# Fitting an antibody to an SMI1/KNR4 family protein

How can a binder cover a greasy patch without burying the charges beside it? The target here, an SMI1/KNR4 family protein from Acidobacteriota, offers a site where aromatic and aliphatic side chains lie among acidic ones. Shielding the hydrophobic groups from water is generally favorable, but polar groups that lose their water need new partners. Every structure and binding effect described here is predicted by computation, not measured at the bench.

Target sequence: MLSDLLENKMNDGSRHFVDLPEVVFFDELYDHTEELDGAQITEFITDGVVGMWLDFEFHEHEFSVTNQFGDYWFFVKDPECPDEILFEIIEHFRQLLD

Starting antibody Fv: VH: EVKLVESEGGLVQPGSSMKFSCTASGFSVNEYHMAWVRQVPGKGLEWVANIKGNSDSTDYLDSLKSRFIISRDNAKNILYLQMSSLKSEDTATYYCARYDLKNKTDYWGQGTTLTVSS VL: DIVMTQSQKFMSTSVGDRVSVTCKASQNIKPFLAWYQQKPGQSPKALIYSVSNRFSGVPDRFTGSGSGTDFTLTINNVQSEDLAYFCQQDKSGMGTFGGGTKLEIK

Predicted structure:
Amino acid sequence: MLSDLLENKMNDGSRHFVDLPEVVFFDELYDHTEELDGAQITEFITDGVVGMWLDFEFHEHEFSVTNQFGDYWFFVKDPECPDEILFEIIEHFRQLLD
Amino acid sequence: EVKLVESEGGLVQPGSSMKFSCTASGFSVNEYHMAWVRQVPGKGLEWVANIKGNSDSTDYLDSLKSRFIISRDNAKNILYLQMSSLKSEDTATYYCARYDLKNKTDYWGQGTTLTVSS
Amino acid sequence: DIVMTQSQKFMSTSVGDRVSVTCKASQNIKPFLAWYQQKPGQSPKALIYSVSNRFSGVPDRFTGSGSGTDFTLTINNVQSEDLAYFCQQDKSGMGTFGGGTKLEIK
Repeated sequence: MLSDLLENKMNDGSRHFVDLPEVVFFDELYDHTEELDGAQITEFITDGVVGMWLDFEFHEHEFSVTNQFGDYWFFVKDPECPDEILFEIIEHFRQLLD
Repeated sequence: EVKLVESEGGLVQPGSSMKFSCTASGFSVNEYHMAWVRQVPGKGLEWVANIKGNSDSTDYLDSLKSRFIISRDNAKNILYLQMSSLKSEDTATYYCARYDLKNKTDYWGQGTTLTVSS
Repeated sequence: DIVMTQSQKFMSTSVGDRVSVTCKASQNIKPFLAWYQQKPGQSPKALIYSVSNRFSGVPDRFTGSGSGTDFTLTINNVQSEDLAYFCQQDKSGMGTFGGGTKLEIK
């Protein structure tokens, strides 16, 4: 059963497509992103205590993750990114919820 | 346009309590992760406490969590640090800070000095 | 806790010099390493994130490098206002800072 995707287009033209509960500190999120086969982290910045922003490429699409509202918020730069790619990301990162 | 201003510091005796405020302008304190950092004279920096944006989730330096409380007043746009049972080792300059991680920049107040002396 | 050690507290240098500030972590922290600058009379300012990337507006005379436990901030063309540099880790919980390195500029 696949989760419903968000279709929210942001002011910068990117698509906010899923939120996952922030149940792990951002170091585990970073490491889990490196475990996604075919993913390449391109930017990672923190405030030194709690906040983070992570950019990665996957299947030639650009993605971003940041933590807000008690969740990790996931964005894709091209809102026309195929849903199949988005579902691969969602399935991979839902493993952190276990 | 983003601005952070800490309240006036002070000299207090050990065992006293003190509350610092950090008045923010140009953004809402509710919407960003915010933190207090202190700089002990002649030593380095250490994070004291943080509060997550759009959340009541807080965290503290382990040695301080029983004595220090971070909070905010969203209506007044103020971040607070309540300090109790103060010790001489709490003597430091205290800064409030906020990051804008998307734009890769940071904002700090001017700093406010607490002196805890017998 | 992860301990960050800056073994040189003071470094003598001159305007225009190239200096290297070092930092050692008690365990592997890559990429969770940042550098901060503090100029005379000012609050700290973030300089480098994720070992080698500059914050917005930071000039390219600042470069970060390293891996594992050993990290270096290289400062080219030292300026008279360059004062203090702190490394910081945020791999585990709230970040911890090194003790700082102060430049004594002649």

Binder residues are labelled HC (heavy chain) or LC (light chain), and unlabelled residues belong to the target. Numbering runs sequentially along each chain, following no antibody scheme. Each mutant is made from, and compared with, the best design so far, initially the starting antibody.

## HC Y99→M and LC F32→M/Y49→R/G93→I

Problem: Are these mutations likely to hurt the interaction with the target?

Solution: Yes, they are predicted to hurt it badly, and the starting design stays. In that design, LC F32 of CDR-L1 nestles against F26, D27, Y30 and F44, while framework residue LC Y49 hydrogen-bonds to E43 and covers F44 and I45. HC Y99 rests on D47, and LC G93 grazes F25 and V49. Losing flat rings beside an aromatic patch may be costly, but the mutant has no reliable pose in which to check.

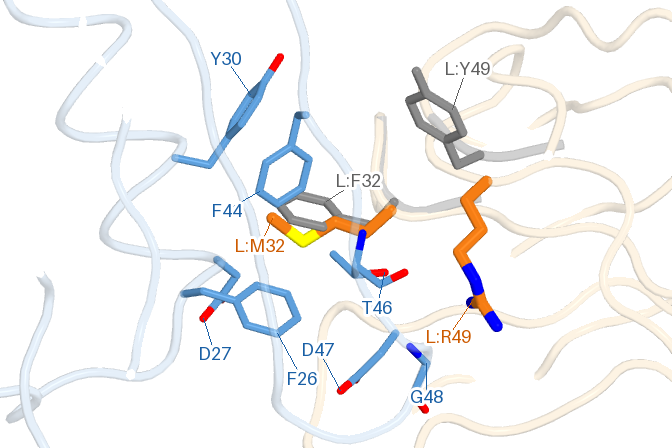
LC F32→M/Y49→R near target F26, D27, Y30 and F44, with old side chains gray, new ones orange and target residues blue. In every panel, a dashed line is a polar contact in that particular model; the text counts only contacts that most of the models share.

## HC L101→V and LC Y49→H/F55→Y/G93→R

Problem: Would this combination disrupt binding?

Solution: Yes, modelled binding is severely disrupted. HC L101, in CDR-H3, normally lies against I45, T46, D47, G51 and M52, and the shorter valine may not span that surface. The LC Y49 and LC F55 rings, both touching I45, change too, as does LC G93. With no dependable complex to inspect, no single mutation can be blamed.

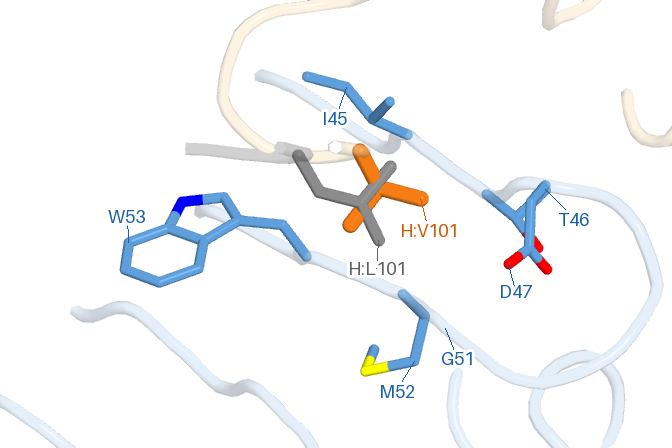
HC L101→V beside target I45, T46, D47, G51 and M52.

## HC L101→I and LC Y49→R/F55→D

Problem: What would you expect these changes to do to binding strength, if anything?

Solution: The prediction is that they weaken it greatly. All three original residues touch I45. Isoleucine keeps the size of leucine but branches closer to the backbone, while arginine and aspartate bring charges to a hydrophobic strand residue. Poorer cover for I45 is a plausible cause, though the mutant's placement is too uncertain to confirm it.

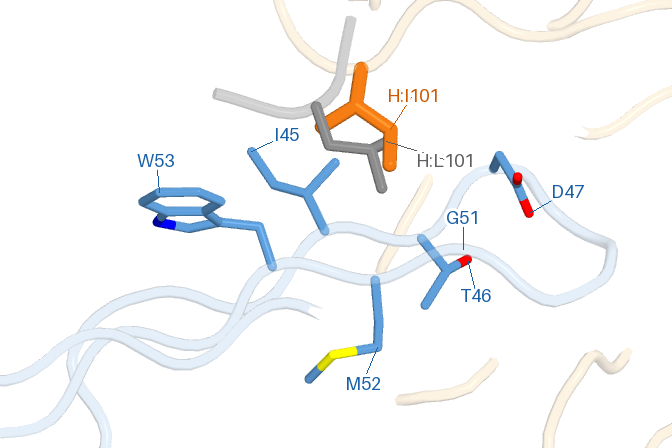
HC L101→I with target I45, T46, D47 and M52.

## HC N54→R/L101→E and LC Y49→D/D90→R

Problem: What is the binding outcome of these mutations?

Solution: A large predicted reduction, with no trustworthy binding geometry. Glutamate at HC 101 would sit near D47, and aspartate at LC 49 near E43, so both risk repulsion. Long arginines also replace HC N54, which touches F69, and LC D90, which hydrogen-bonds to T46 from CDR-L3.

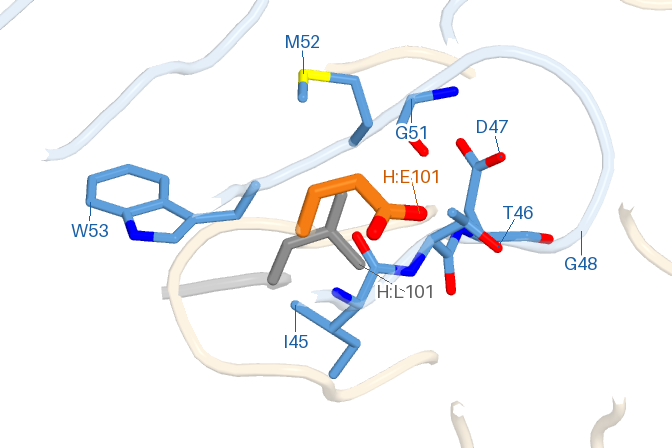
HC L101→E, laid onto the earlier design's pose, near target I45, D47 and M52.

## LC S50→L/Q88→L/D90→M

Problem: In which direction does this set push binding?

Solution: Sharply downward, as computed. LC S50 hydrogen-bonds to the backbone of F44, LC Q88 to the backbone of G48, and LC D90 to T46. Hydrophobic replacements cannot keep these bonds and may leave polar target groups buried without partners. That remains an inference, since no convincing complex emerges.

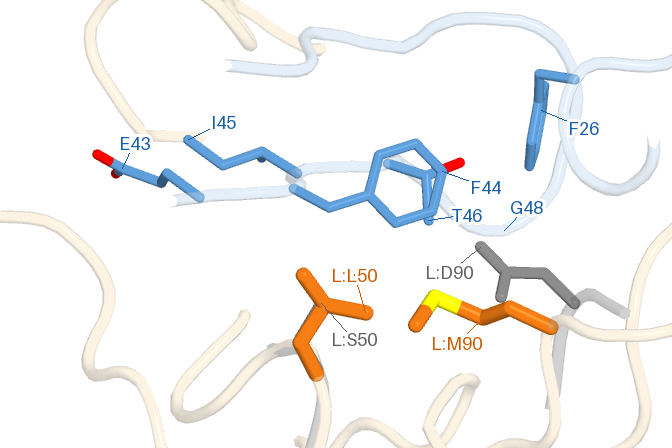
LC S50→L/D90→M near target F26, F44, T46 and G48.

## HC Y99→R/K104→L and LC D90→Q

Problem: Is this trio likely to harm the interaction?

Solution: Yes, severe harm is predicted, and the mutant cannot be placed reliably. On paper, arginine at HC 99 could pair with D47, and leucine at HC 104 could suit I45, which the lysine touches. Glutamine at LC 90 stays polar but is longer than aspartate, so it may crowd F26, T46 and G48.

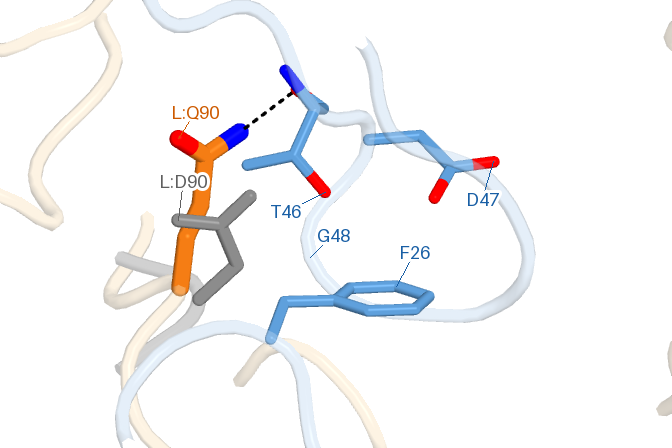
LC D90→Q among target F26, T46, D47 and G48.

## HC K52→L/Y99→F and LC D90→L

Problem: Would these substitutions disrupt binding?

Solution: Yes, predicted binding suffers heavily, and the pose is unresolved. HC K52, in CDR-H2, forms a salt bridge with E22 and leans on V50. Leucine could preserve only the hydrophobic contact. LC 90 likewise gives up its ability to hydrogen-bond to T46, and HC 99 loses its hydroxyl near D47.

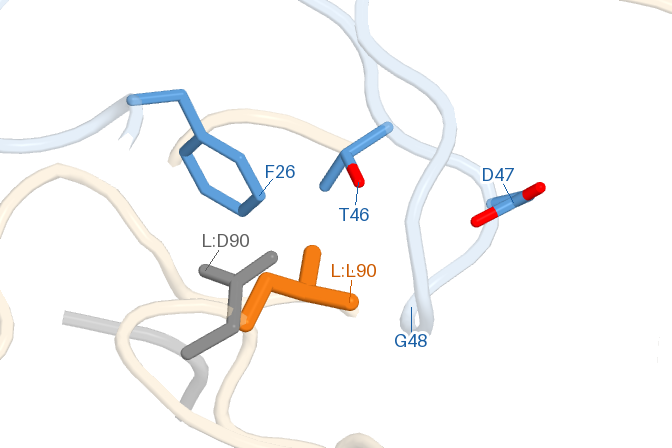
LC D90→L near target F26, T46 and G48.

## HC Y99→D and LC Y49→Q/F55→L/D90→Y

Problem: What should these mutations do to the strength of binding?

Solution: They are expected to weaken it drastically. Aspartate at HC 99 would face the like charge of D47, and the I45 region loses the rings of LC Y49 and LC F55. Tyrosine may be too bulky for the space between F26, T46 and G48. No credible pose separates these possibilities.

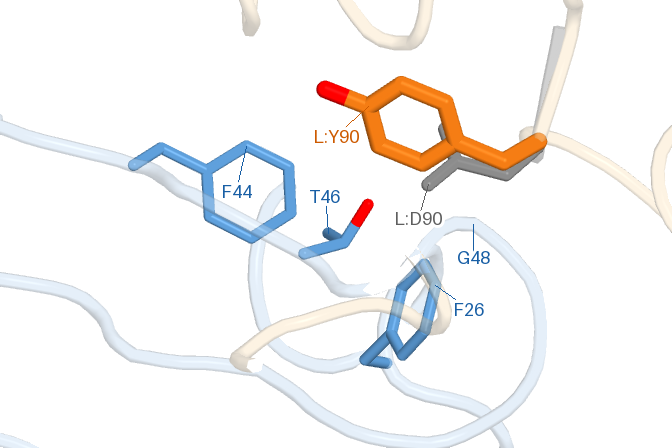
LC D90→Y, laid onto the earlier design's pose, near target F26, F44, T46 and G48.

## HC G53→F/K102→I and LC G93→W

Problem: What is the outcome for binding here?

Solution: A steep computed drop, without a well-defined complex. HC K102, in CDR-H3, pairs with D12 and lies against W53, and isoleucine cannot make that salt bridge. HC G53 only brushes F69, as LC G93 does F25 and V49, so large rings could add contact but might not fit. The starting antibody is still the best design so far.

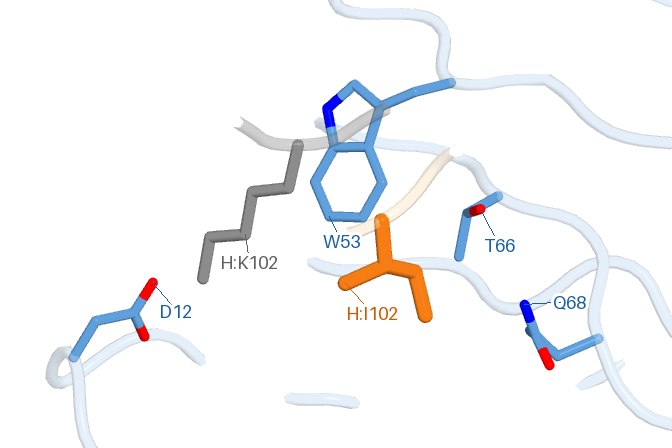
HC K102→I near target D12, W53 and Q68.

## HC K52→R and LC N53→S/D90→S/G93→R

Problem: Which way do these changes move binding?

Solution: Upward, according to the prediction, and this mutant becomes the best design so far. HC R52 keeps the E22 salt bridge and the V50 contact. LC S90 gives up F26 and T46, hydrogen bond included, and touches only G48. LC R93 now rests against F25, while LC 53 has no steady contact in either form. Nearby, LC K91 gains a salt bridge with D27 and LC M94 a backbone hydrogen bond with V49, although HC N50 slips off V50.

Removing an acid and adding a base in CDR-L3 plausibly suits this acidic target, but the mutations arrive together and none can claim the gain alone. LC G93→R also appeared in an earlier, much poorer mutant, a reminder that a group's result is no verdict on each member.

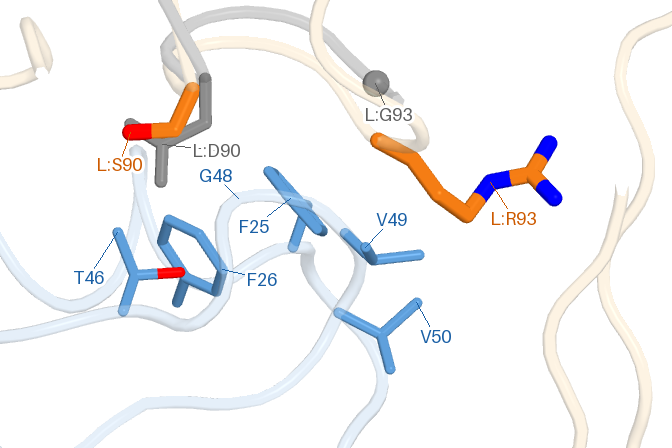
LC D90→S/G93→R beside target F25, T46, G48 and V49.

## HC L101→Y and LC F55→R/G95→T

Problem: Are these replacements likely to hurt the interaction?

Solution: Yes, the predicted damage is large, so the previous design stands. Tyrosine may overfill the leucine's place between I45 and M52, and arginine puts a charge beside I45. LC G95 makes a backbone hydrogen bond with G48, a close approach that threonine could obstruct. The mutant's geometry is too doubtful to say which matters.

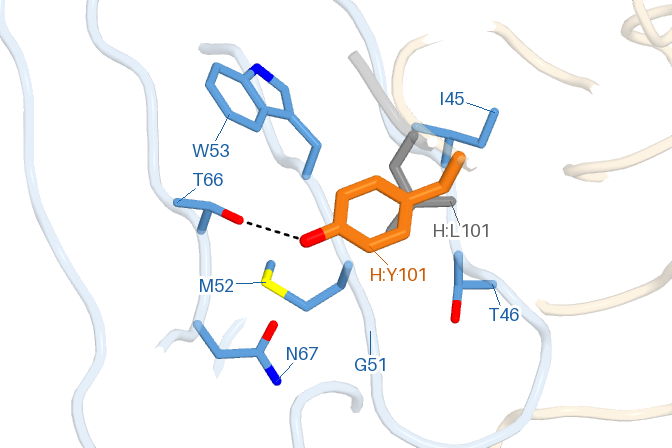
HC L101→Y near target I45, T46, G51 and M52.

## HC H33→F/K102→M and LC Y49→A/S92→I

Problem: Would binding be disrupted by this set?

Solution: Yes, strongly in the model, which settles on no reliable pose. Methionine cannot pair with D12, and alanine removes the ring and hydroxyl that meet E43, F44 and I45. HC H33, against V50 in CDR-H1, loses its polar ring nitrogens, and LC S92, at the edge of F25, grows bulkier. The lost polar partners are reasonable suspects.

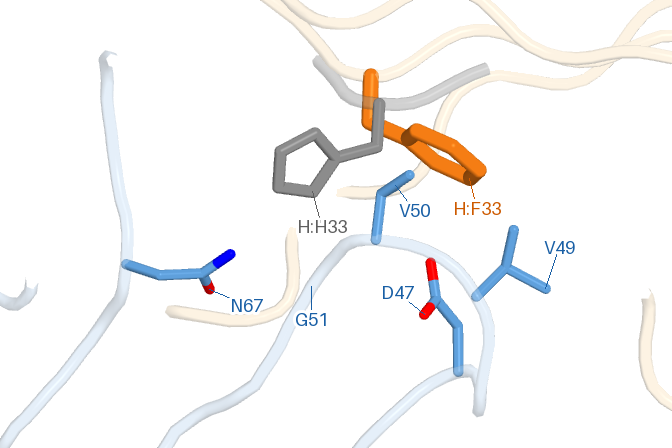
HC H33→F near target V49, V50, G51 and N67.

## HC E31→D/G53→A/T105→K

Problem: What effect on binding strength would you expect from these?

Solution: They are predicted to strengthen it, and all three carry forward into a new best design so far. HC D31 now just reaches Q68, HC A53 adds a light touch on Q68 to that on F69, and HC 105 makes no steady contact before or after. The clearer gains lie elsewhere: HC H33 meets G51 and hydrogen-bonds to N67, and HC N50 returns to V50. The mutations may help seat the heavy-chain loops, but their own contacts do not explain the gain.

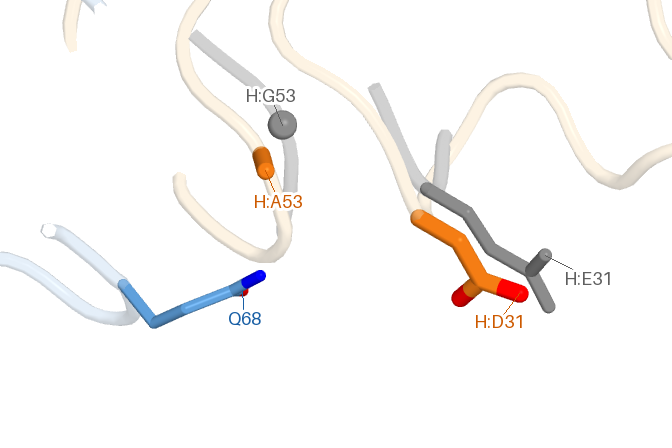
HC E31→D/G53→A beside target Q68.

## HC H33→L/N54→G/Y99→F and LC S90→D

Problem: What is the binding outcome of this combination?

Solution: A major predicted reduction, so it is not kept. Leucine at HC 33 touches V49 and V50 but loses G51 and the histidine's hydrogen bonds to N67. Glycine at HC 54 drops a hydrogen bond to Q68 and only skims F69. HC N50 and HC D59 both leave V50. HC F99 still meets D47, and LC D90 recovers its bond to T46. The lost polar contacts at N67 and Q68 offer a likely explanation.

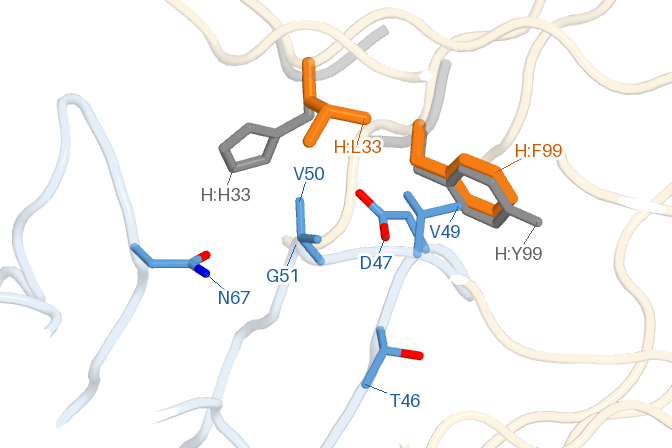
HC H33→L/Y99→F near target D47, V49, V50 and N67.

## HC A53→V and LC F32→D/S90→T/S92→D

Problem: In which direction do these mutations push binding?

Solution: Far downward in the prediction, with no credible pose. Aspartate at LC 32 would replace a ring set among F26, Y30 and F44 with a negative charge beside D27. LC S92→D adds another acid near F25. The branched valine and threonine may also crowd their places by Q68 and G48, respectively.

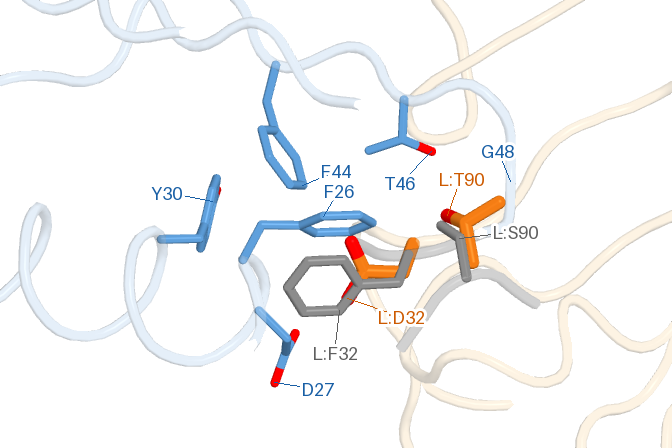
LC F32→D/S90→T near target F26, D27, Y30, F44 and G48.

## HC K102→I and LC Y49→R/Q88→H/R93→Q

Problem: Is this set likely to hurt the interaction?

Solution: Yes, the modelled interaction is much weaker, and the best design so far stays. HC I102 keeps W53 but loses the D12 salt bridge. LC R49 keeps only I45 and, despite its charge, does not pair with E43. LC H88 touches G48 without the backbone hydrogen bond, and LC Q93 retains F25 but not V50. Elsewhere, hydrogen bonds from HC H33 to N67 and HC W47 to G48 vanish, as does the HC D59 contact with V50. The remaining packing apparently cannot make up for these losses.

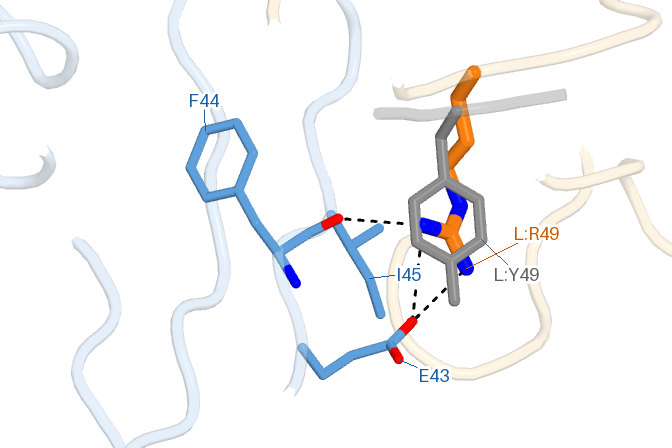
LC Y49→R beside target E43, F44 and I45.

## HC Y99→A and LC P31→V/F55→L

Problem: Would these mutations disrupt binding?

Solution: No, predicted binding looks about the same, and they are not carried forward. HC A99 still touches D47, and LC V31 meets Y30 as proline did. LC L55 loses steady contact with I45, and HC N50 leaves V50. Possibly offsetting this, HC A53 gains a backbone hydrogen bond with F69, and LC K30 forms salt bridges with the target's D31 and E34. The rings at HC 99 and LC 55 therefore seem dispensable, at least in this combination.

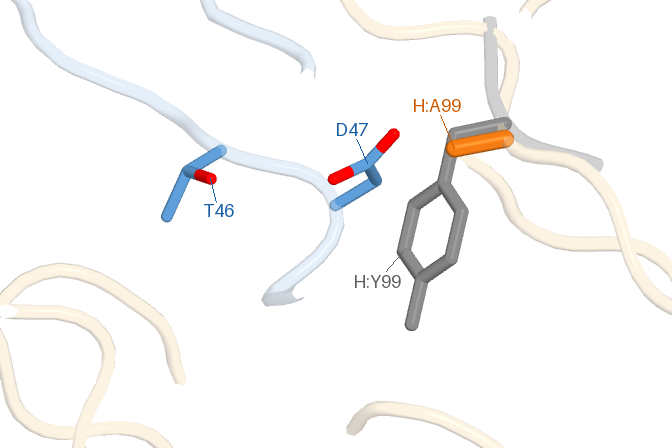
HC Y99→A beside target T46 and D47.

## The final design and what this target wants

The best design overall carries HC E31→D/K52→R/G53→A/T105→K and LC N53→S/D90→S/G93→R. It is predicted to bind far better than the start, with moderate confidence in the modelled interface.

Final sequence: VH: EVKLVESEGGLVQPGSSMKFSCTASGFSVNDYHMAWVRQVPGKGLEWVANIRANSDSTDYLDSLKSRFIISRDNAKNILYLQMSSLKSEDTATYYCARYDLKNKKDYWGQGTTLTVSS VL: DIVMTQSQKFMSTSVGDRVSVTCKASQNIKPFLAWYQQKPGQSPKALIYSVSSRFSGVPDRFTGSGSGTDFTLTINNVQSEDLAYFCQQSKSRMGTFGGGTKLEIK

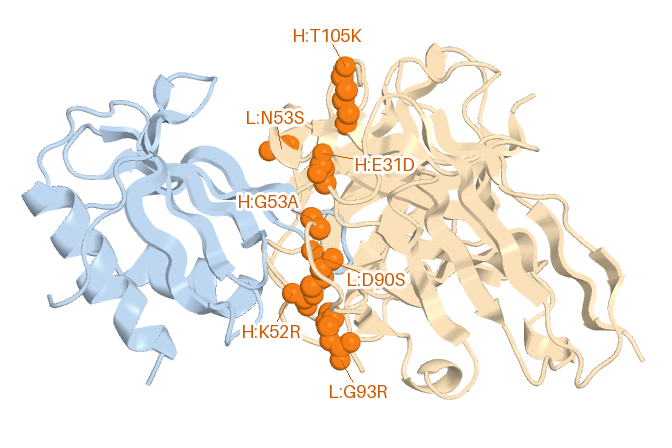
The whole final complex, with the target pale blue, the binder pale orange and side chains that differ from the start shown as orange spheres.

The predictions favor a close grip on the strand and loop running from E43 to M52. Leucine at HC 101 covers I45 through M52, and aromatic rings at LC 32 and LC 49 meet the F26, Y30, F44 and I45 surface. Hydrogen bonds reach the target backbone from HC W47, LC S50 and LC Q88 and from the main chain of LC M94 and LC G95. Polar HC H33 and HC N54 engage N67 and Q68.

Around this core, the predictions favor positive side chains facing the acids: HC R52 at E22, HC K102 at D12, HC K104 at E43 and LC K91 at D27. Small residues appear to suit LC 90 and HC 53, where the final design has serine and alanine, and arginine fits beside F25 at LC 93.

They disfavor mutants that put acids near the target's acids, add bulk at LC 90, replace HC L101, LC F32 or LC Y49, or trade hydrogen bonds and salt bridges for hydrophobic contact. Because every mutant combines several changes, each of these preferences is an inference from grouped results.